Scientist: The target is a peptidase A2 domain-containing protein from the beetle Popillia japonica, possibly just one domain of it, and the binder is a nanobody.

Target sequence: MFGGMPRGRSPPVGAALNTIEATETPAIKLLVHECINLALIDTGASRTLVRSKWITGPTTSIPAMQLRLAAGNQTIRTDQQGTLDARTTTGVHFQCPAIPVEDLQADIILGVSWLIEQQDVIDLTRGCIHIGREQRQTIHFCR

Starting nanobody: QVQLQESGGGLVQAGGSLRLSCAASGNSDALRSAGWYRQAPGKEREFVAAILENGETYYADSVKGRFTISRDNAKNTVYLQMNSLKPEDTAVYYCASLDYDYWGQGTQVTVSS

Co-folded model of the target and the binder:
Amino acid sequence: MFGGMPRGRSPPVGAALNTIEATETPAIKLLVHECINLALIDTGASRTLVRSKWITGPTTSIPAMQLRLAAGNQTIRTDQQGTLDARTTTGVHFQCPAIPVEDLQADIILGVSWLIEQQDVIDLTRGCIHIGREQRQTIHFCR
Amino acid sequence: QVQLQESGGGLVQAGGSLRLSCAASGNSDALRSAGWYRQAPGKEREFVAAILENGETYYADSVKGRFTISRDNAKNTVYLQMNSLKPEDTAVYYCASLDYDYWGQGTQVTVSS
């Protein structure tokens, strides 16, 4: 088994600890500009975020917003949007709106707007995601 | 239990060639999309090459033109042909599934000047 009980600080008396032996955020591999990138699947993020270097097309201004990410408990402020142009490991190409971020903890964080657009089904029990509105592809988590 | 097993590593002089193999057992789909990664001492593991389910291949810039990834689906095996080897290619090479959390144990490649 991986890791044991929580460590590193005094918990409240008798309380369930905030140190959860949780599975890491699910992830899949995506190709962006012919490079393999780790993409986290984060249902706590409303938008898709991408390290800025992976956005090479134009960006457009959007109303300023603040985005909260479950991964890393990060808050991002932005007024710019670009396009993520990616290919899955099955070879399926897709594009989606994405927020460029300079110092993101992962290459790509796939958020709720992408999940809805692709009509994805996350199967945590089987460790996979089913993507694609018309031709479903099953991609197992690499993490 | 799924296992990935690398072989073919060793010591070779600069300019030489090696062919790495990665065989999967326990899941016939483990290498349907697969990659090679490497880690030199004191450095982070880095991407080397990938082969996707549809047969497309991708390479890190540092190995393009010298390394070739291929797959034999009937044998559930992925290969990395490494030509024109340089001392900078010295590392432990890992086979990995791109769609599952399966990794091989690694095989040492040492390129001497």
């Amino acid at each position: 088994m991986f890791g044991g009980m929580p460590r590193g600080r005094s918990p409240p008396v008798g309380a369930a600890l905030n140190t959860i032996e949780a599975t890491e955020t699910p992830a899949i591999k995506l190709l962006v500009h012919e490079c393999i990138n780790l993409a986290l699947i984060d249902t706590g993020a409303s938008r898709t975020l991408v390290r800025s270097k992976w956005i090479t097309g134009p960006t457009t201004s959007i109303p300023a917003m603040q985005l909260r990410l479950a991964a890393g408990n990060q808050t991002i402020r932005t007024d710019q949007q670009g396009t993520l142009d990616a290919r899955t490991t099955t070879g399926v190409h897709f594009q989606c709106p994405a927020i460029p971020v300079e110092d993101l903890q992962a290459d790509i964080i796939l958020g709720v707007s992408w999940l809805i657009e692709q009509q994805d089904v996350i199967d945590l029990t089987r460790g996979c995601i089913h993507i694609g509105r018309e031709q479903r592809q099953t991609i197992h988590f690499c993490r | 239990q799924v296992q990935l097993q690398e072989s073919g590593g060793g010591l070779v002089q600069a300019g030489g060639s090696l062919r790495l193999s990665c065989a999967a057992s326990g899941n016939s789909d483990a290498l349907r999309s697969a990659g090679w990664y490497r880690q030199a001492p004191g450095k982070e593991r880095e991407f080397v090459a990938a082969i996707l389910e549809n047969g497309e291949t991708y390479y890190a810039d540092s190995v393009k033109g010298r390394f070739t990834i291929s797959r034999d689906n009937a044998k559930n095996t992925v290969y990395l042909q490494m030509n024109s080897l340089k001392p900078e290619d010295t590392a432990v090479y890992y086979c990995a599934s791109l769609d599952y959390d399966y990794w091989g144990q690694g095989t040492q490649v040492t390129v001497s000047s």

Where does it sit?

Colleague: On strands and loops around the target's L31, I36, R87, T89 and H140. Numbering runs sequentially along each chain, without an antibody scheme. The structures are modeled, so every binding effect is a prediction, not a measurement.

Scientist: What happens with S33R in CDR1, L52V in CDR2 and D99Q in CDR3?

Colleague: Predicted affinity decreases sharply, and no reliable pose emerges. All three original residues touch the target's T89, S33 and D99 through hydrogen bonds. Bulky arginine may crowd that spot, though the substitutions cannot be separated.

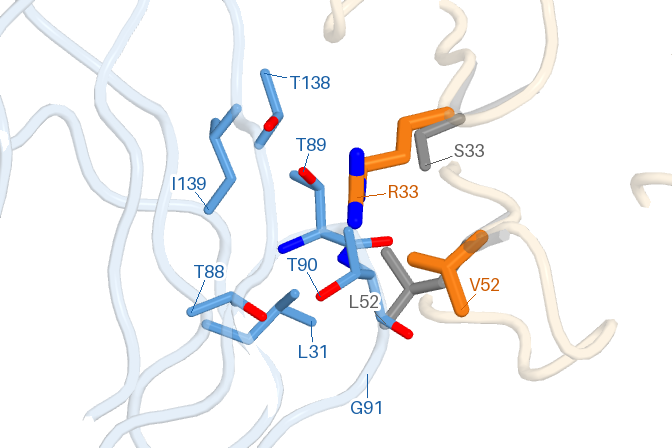
L52V and S33R near the target's L31, T89 and T90, with old side chains gray, new ones orange and target residues blue. Dashes in these pictures mark polar contacts in a single prediction; the text counts only contacts that most of the models share.

Scientist: And L98Q with Y100R, in CDR3?

Colleague: The calculation strongly disfavors them and cannot place the variant confidently. L98 rests against the target's T89, while Y100 packs and hydrogen-bonds with its H140. Losing both a nonpolar side chain and an aromatic ring may be the cost.

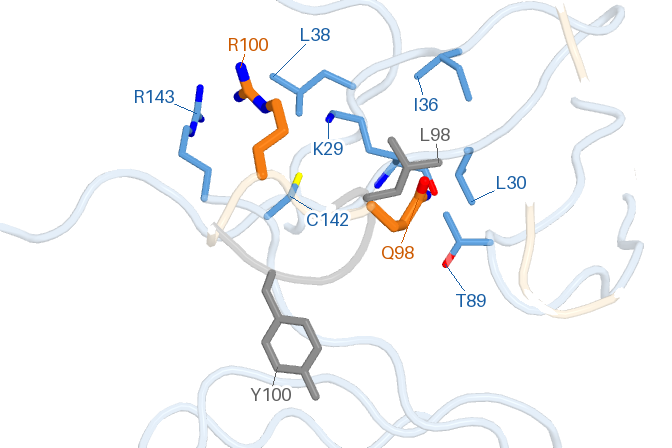
L98Q and Y100R near the target's K29, I36, T89 and C142.

Scientist: What about E53D and E56D in CDR2?

Colleague: This variant is predicted to bind more weakly, with an uncertain pose. E53 forms a backbone hydrogen bond with the target's T89 and leans on its T90; E56 salt-bridges its R87. Aspartate keeps the charge but may lack the reach.

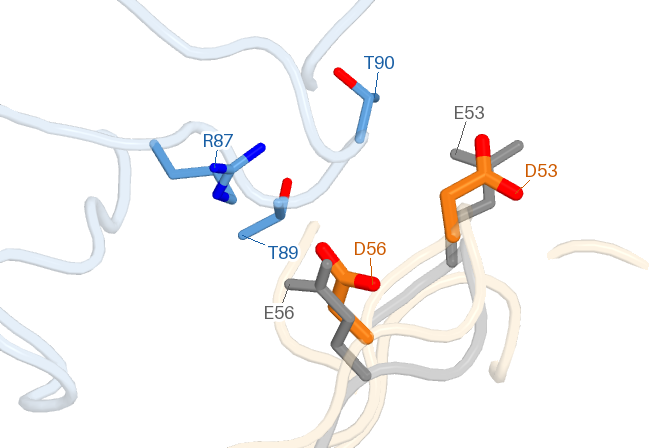
E53D and E56D beside the target's R87, T89 and T90.

Scientist: How does R32N in CDR1 fare?

Colleague: Predicted affinity increases, and this becomes the baseline. It removes a positive charge, but neither side chain touches the target consistently, so contacts do not explain the gain.

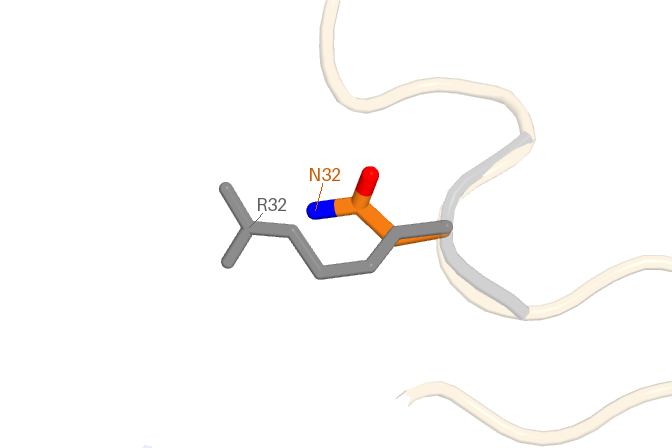
R32N, with no target residue close enough to show.

Scientist: What do E53G, E56Q and L98I do together?

Colleague: They are predicted to boost binding and are carried forward. G53 keeps the backbone bond to the target's T89, while Q56 gives up the salt bridge and only grazes R87. I98 trades the target's T89 for F2, still packs against K29 and I36, and adds a backbone bond to K29.

The pose shifts, bringing framework residues against the target's M1, M5 and P6, while the binder's S33 loses its hydrogen bond. Nonpolar packing may outweigh the losses, but no single substitution can claim the credit.

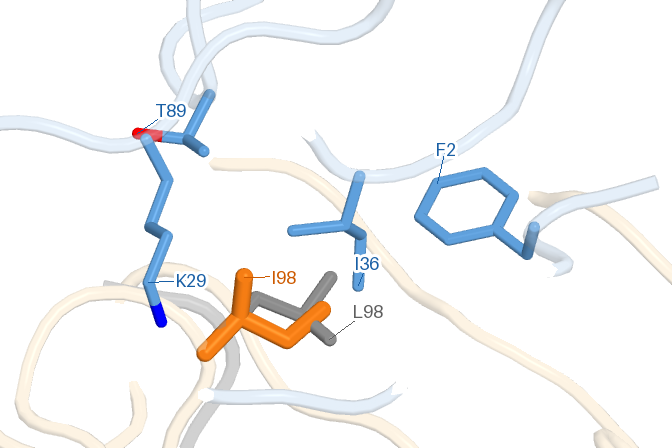
L98I among the target's F2, K29, I36 and T89.

Scientist: What about S33D, G53I and N54D?

Colleague: The variant is predicted to bind much more weakly, and its placement is unreliable. In the baseline, S33 touches the target's T89, and G53 and N54 pair backbone to backbone with its T89 and T90. Added charge or bulk could disturb that close fit.

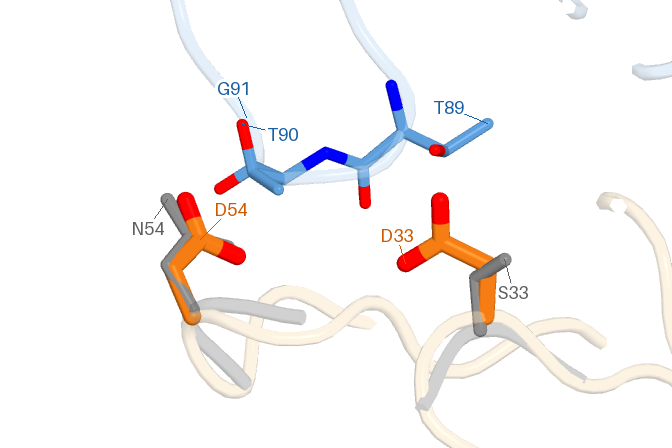
S33D and N54D by the target's T89, T90 and G91.

Scientist: And G53I alone?

Colleague: Predicted affinity decreases steeply, with no dependable pose. Isoleucine branches next to the backbone and may hinder the hydrogen bond to the target's T89. Size alone is an incomplete explanation, since glutamate makes that bond in the starting design.

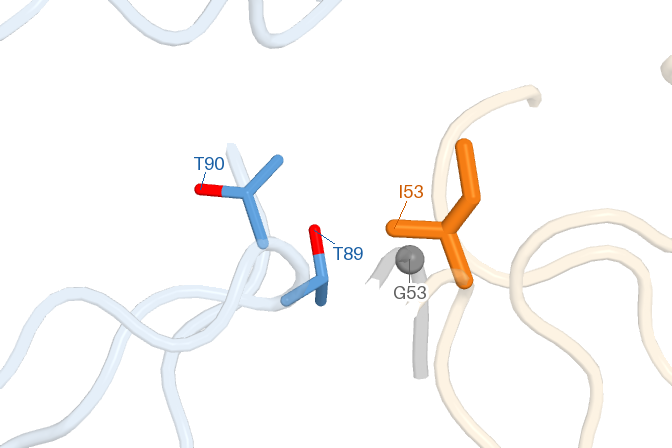
G53I next to the target's T89 and T90.

Scientist: What comes of N32D, G53E and Q56E?

Colleague: They are heavily disfavored by the calculation, which settles on no pose. Of the residues replaced, only G53 has a firm contact, with the target's T89. Both glutamates are starting residues, so perhaps they suit the shifted pose poorly, or the added negative charge is excessive.

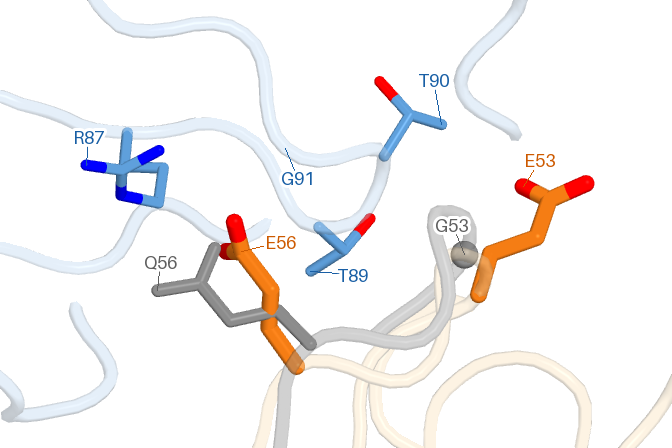
G53E and Q56E near the target's R87, T89 and T90.

Scientist: Does Y59L in CDR2 matter?

Colleague: Predicted affinity is essentially unchanged, and the baseline stays. Tyrosine only brushes the target's M1, and leucine has no lasting contact. The binder's Y37 also loses the target's P6, and D101 its R7, suggesting those contacts are dispensable.

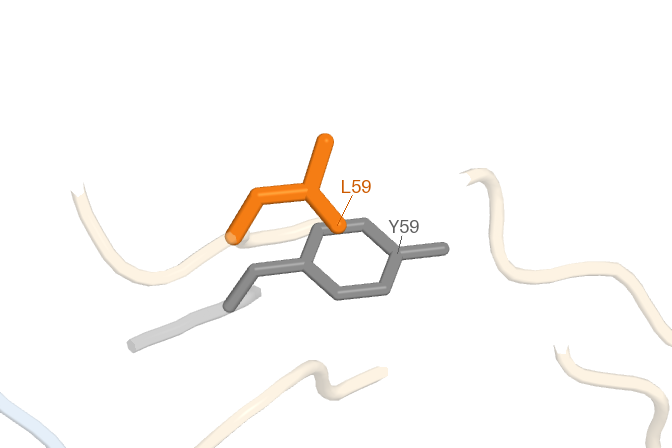
Y59L, with no target residue near enough to draw.

Scientist: How about Q56E with Y100P?

Colleague: They are predicted to diminish binding greatly, leaving the pose unresolved. Q56 hardly meets the target's R87, but Y100 packs and hydrogen-bonds with its H140. Proline lacks the aromatic ring and hydroxyl and constrains the loop, though glutamate may share the blame.

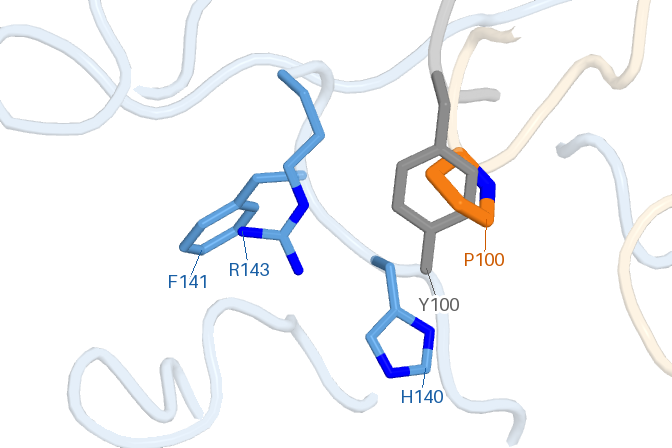
Y100P near the target's H140, F141 and R143.

Scientist: And D99Q with D101Y?

Colleague: The calculation strongly disfavors the pair and offers no trustworthy pose. D99 hydrogen-bonds to the target's T89, and D101 salt-bridges its K29 and touches its P6 and R7. Both carboxylates go, and tyrosine cannot replace a salt bridge, which plausibly contributes.

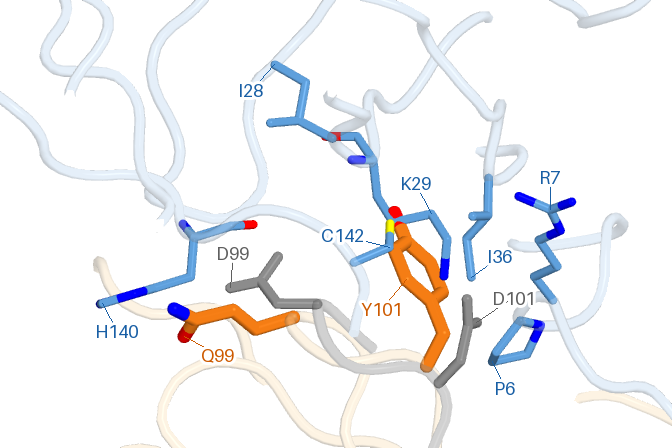
D99Q and D101Y near the target's P6, R7, K29 and H140.

Scientist: What do S33A and the CDR2 substitution A50G give?

Colleague: This variant is predicted to bind more tightly and becomes the baseline. A33 packs against the target's T89 as serine does, without a hydroxyl to satisfy. G50 largely withdraws from the target's F2, and the binder's Y58 regains the target's L31. Smaller residues may allow a closer fit, though their shares are unknown.

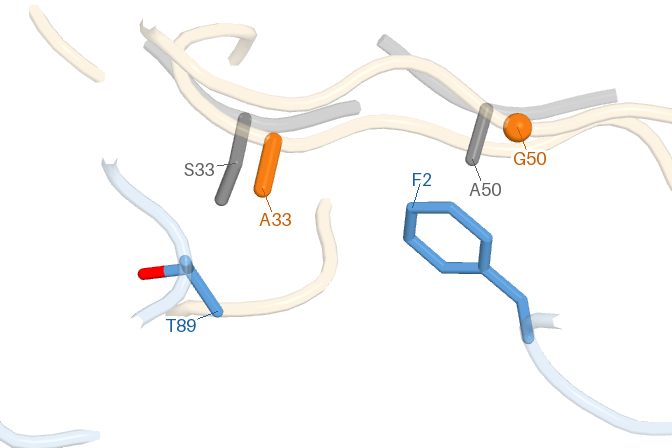
S33A and A50G beside the target's F2 and T89.

Scientist: What about D29F in CDR1, with G55D and Y100K?

Colleague: Predicted binding holds about level, so the baseline stands. F29 packs against the target's H140 where D29 hydrogen-bonds, and K100 leaves H140 to bond with the target's F141 backbone. Position 55 stays out of steady contact, while the binder's L52 and Q56 engage the target's R87. Gains and losses may cancel.

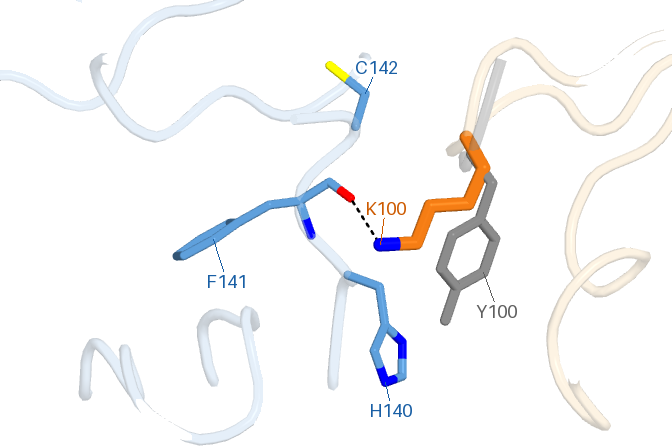
Y100K by the target's H140, F141 and C142.

Scientist: And Y100K with Y59F?

Colleague: Predicted affinity decreases markedly. F59 just skims the target's E34, and K100 scarcely reaches its H140. The binder's D29 also loses H140, and I98 loses the target's F2. Lysine's effect seems to depend on its companions: here nothing replaces the hold on H140.

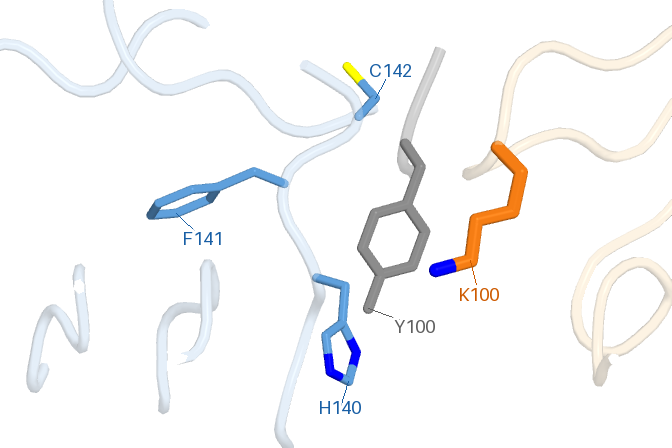
Y100K with the target's H140, F141 and C142.

Scientist: How do G53E and I98L fare?

Colleague: Restoring these starting residues is predicted to diminish binding severely, with no convincing pose. G53 bonds to the target's T89, and I98 fits against its F2, K29 and I36. The shifted arrangement may depend on glycine's flexibility, isoleucine's shape or both.

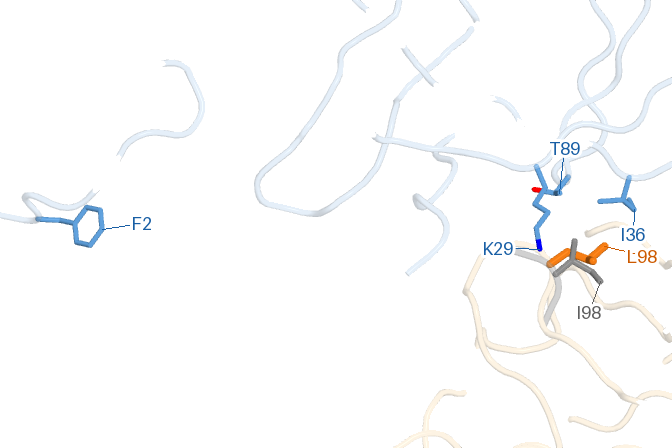
I98L near the target's F2, K29, I36 and T89.

Scientist: What about D99F and Y102V in CDR3?

Colleague: The variant is predicted to bind far more weakly. F99 abandons the hydrogen bond to the target's T89, packing against its H140, F141 and C142 and bonding to K29 through the backbone. V102 loses a faint touch on the target's A16. The pose shifts, pulling the binder's F47 and L52 off the target's F2, and the new contacts apparently cannot compensate.

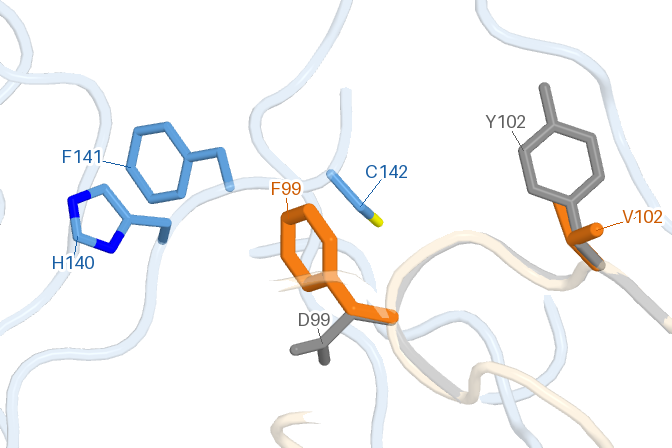
D99F and Y102V, with the target's H140, F141 and C142.

Scientist: Which design comes out best overall?

Colleague: The one carrying R32N, S33A, A50G, E53G, E56Q and L98I. It is predicted to bind far more tightly than the start, with moderate confidence in its interface.

Final nanobody: QVQLQESGGGLVQAGGSLRLSCAASGNSDALNAAGWYRQAPGKEREFVAGILGNGQTYYADSVKGRFTISRDNAKNTVYLQMNSLKPEDTAVYYCASIDYDYWGQGTQVTVSS

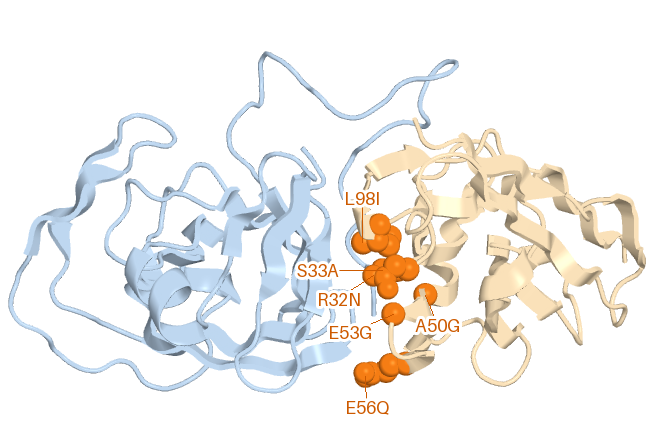
The final complex, with the target pale blue, the binder pale orange and side chains that differ from the start as orange spheres.

Scientist: So what does this target want from a binder?

Colleague: The predictions favor small residues at binder positions 33, 50 and 53, with G53 and N54 pairing along the backbone of the target's T89 and T90. Nonpolar and aromatic side chains, the binder's F47, L52, Y58 and I98, cover the target's M1, F2, L31 and I36. The binder's D99 hydrogen-bonds to the target's T89, D101 salt-bridges its K29, and D29 and Y100 hold its H140. The salt bridge to the target's R87 appears optional.

They disfavor isoleucine at binder position 53 and, judging only from combined substitutions, charge at 33, restored glutamates at 53 or 56, replacing D99 or D101, and giving up the target's H140 without a substitute contact.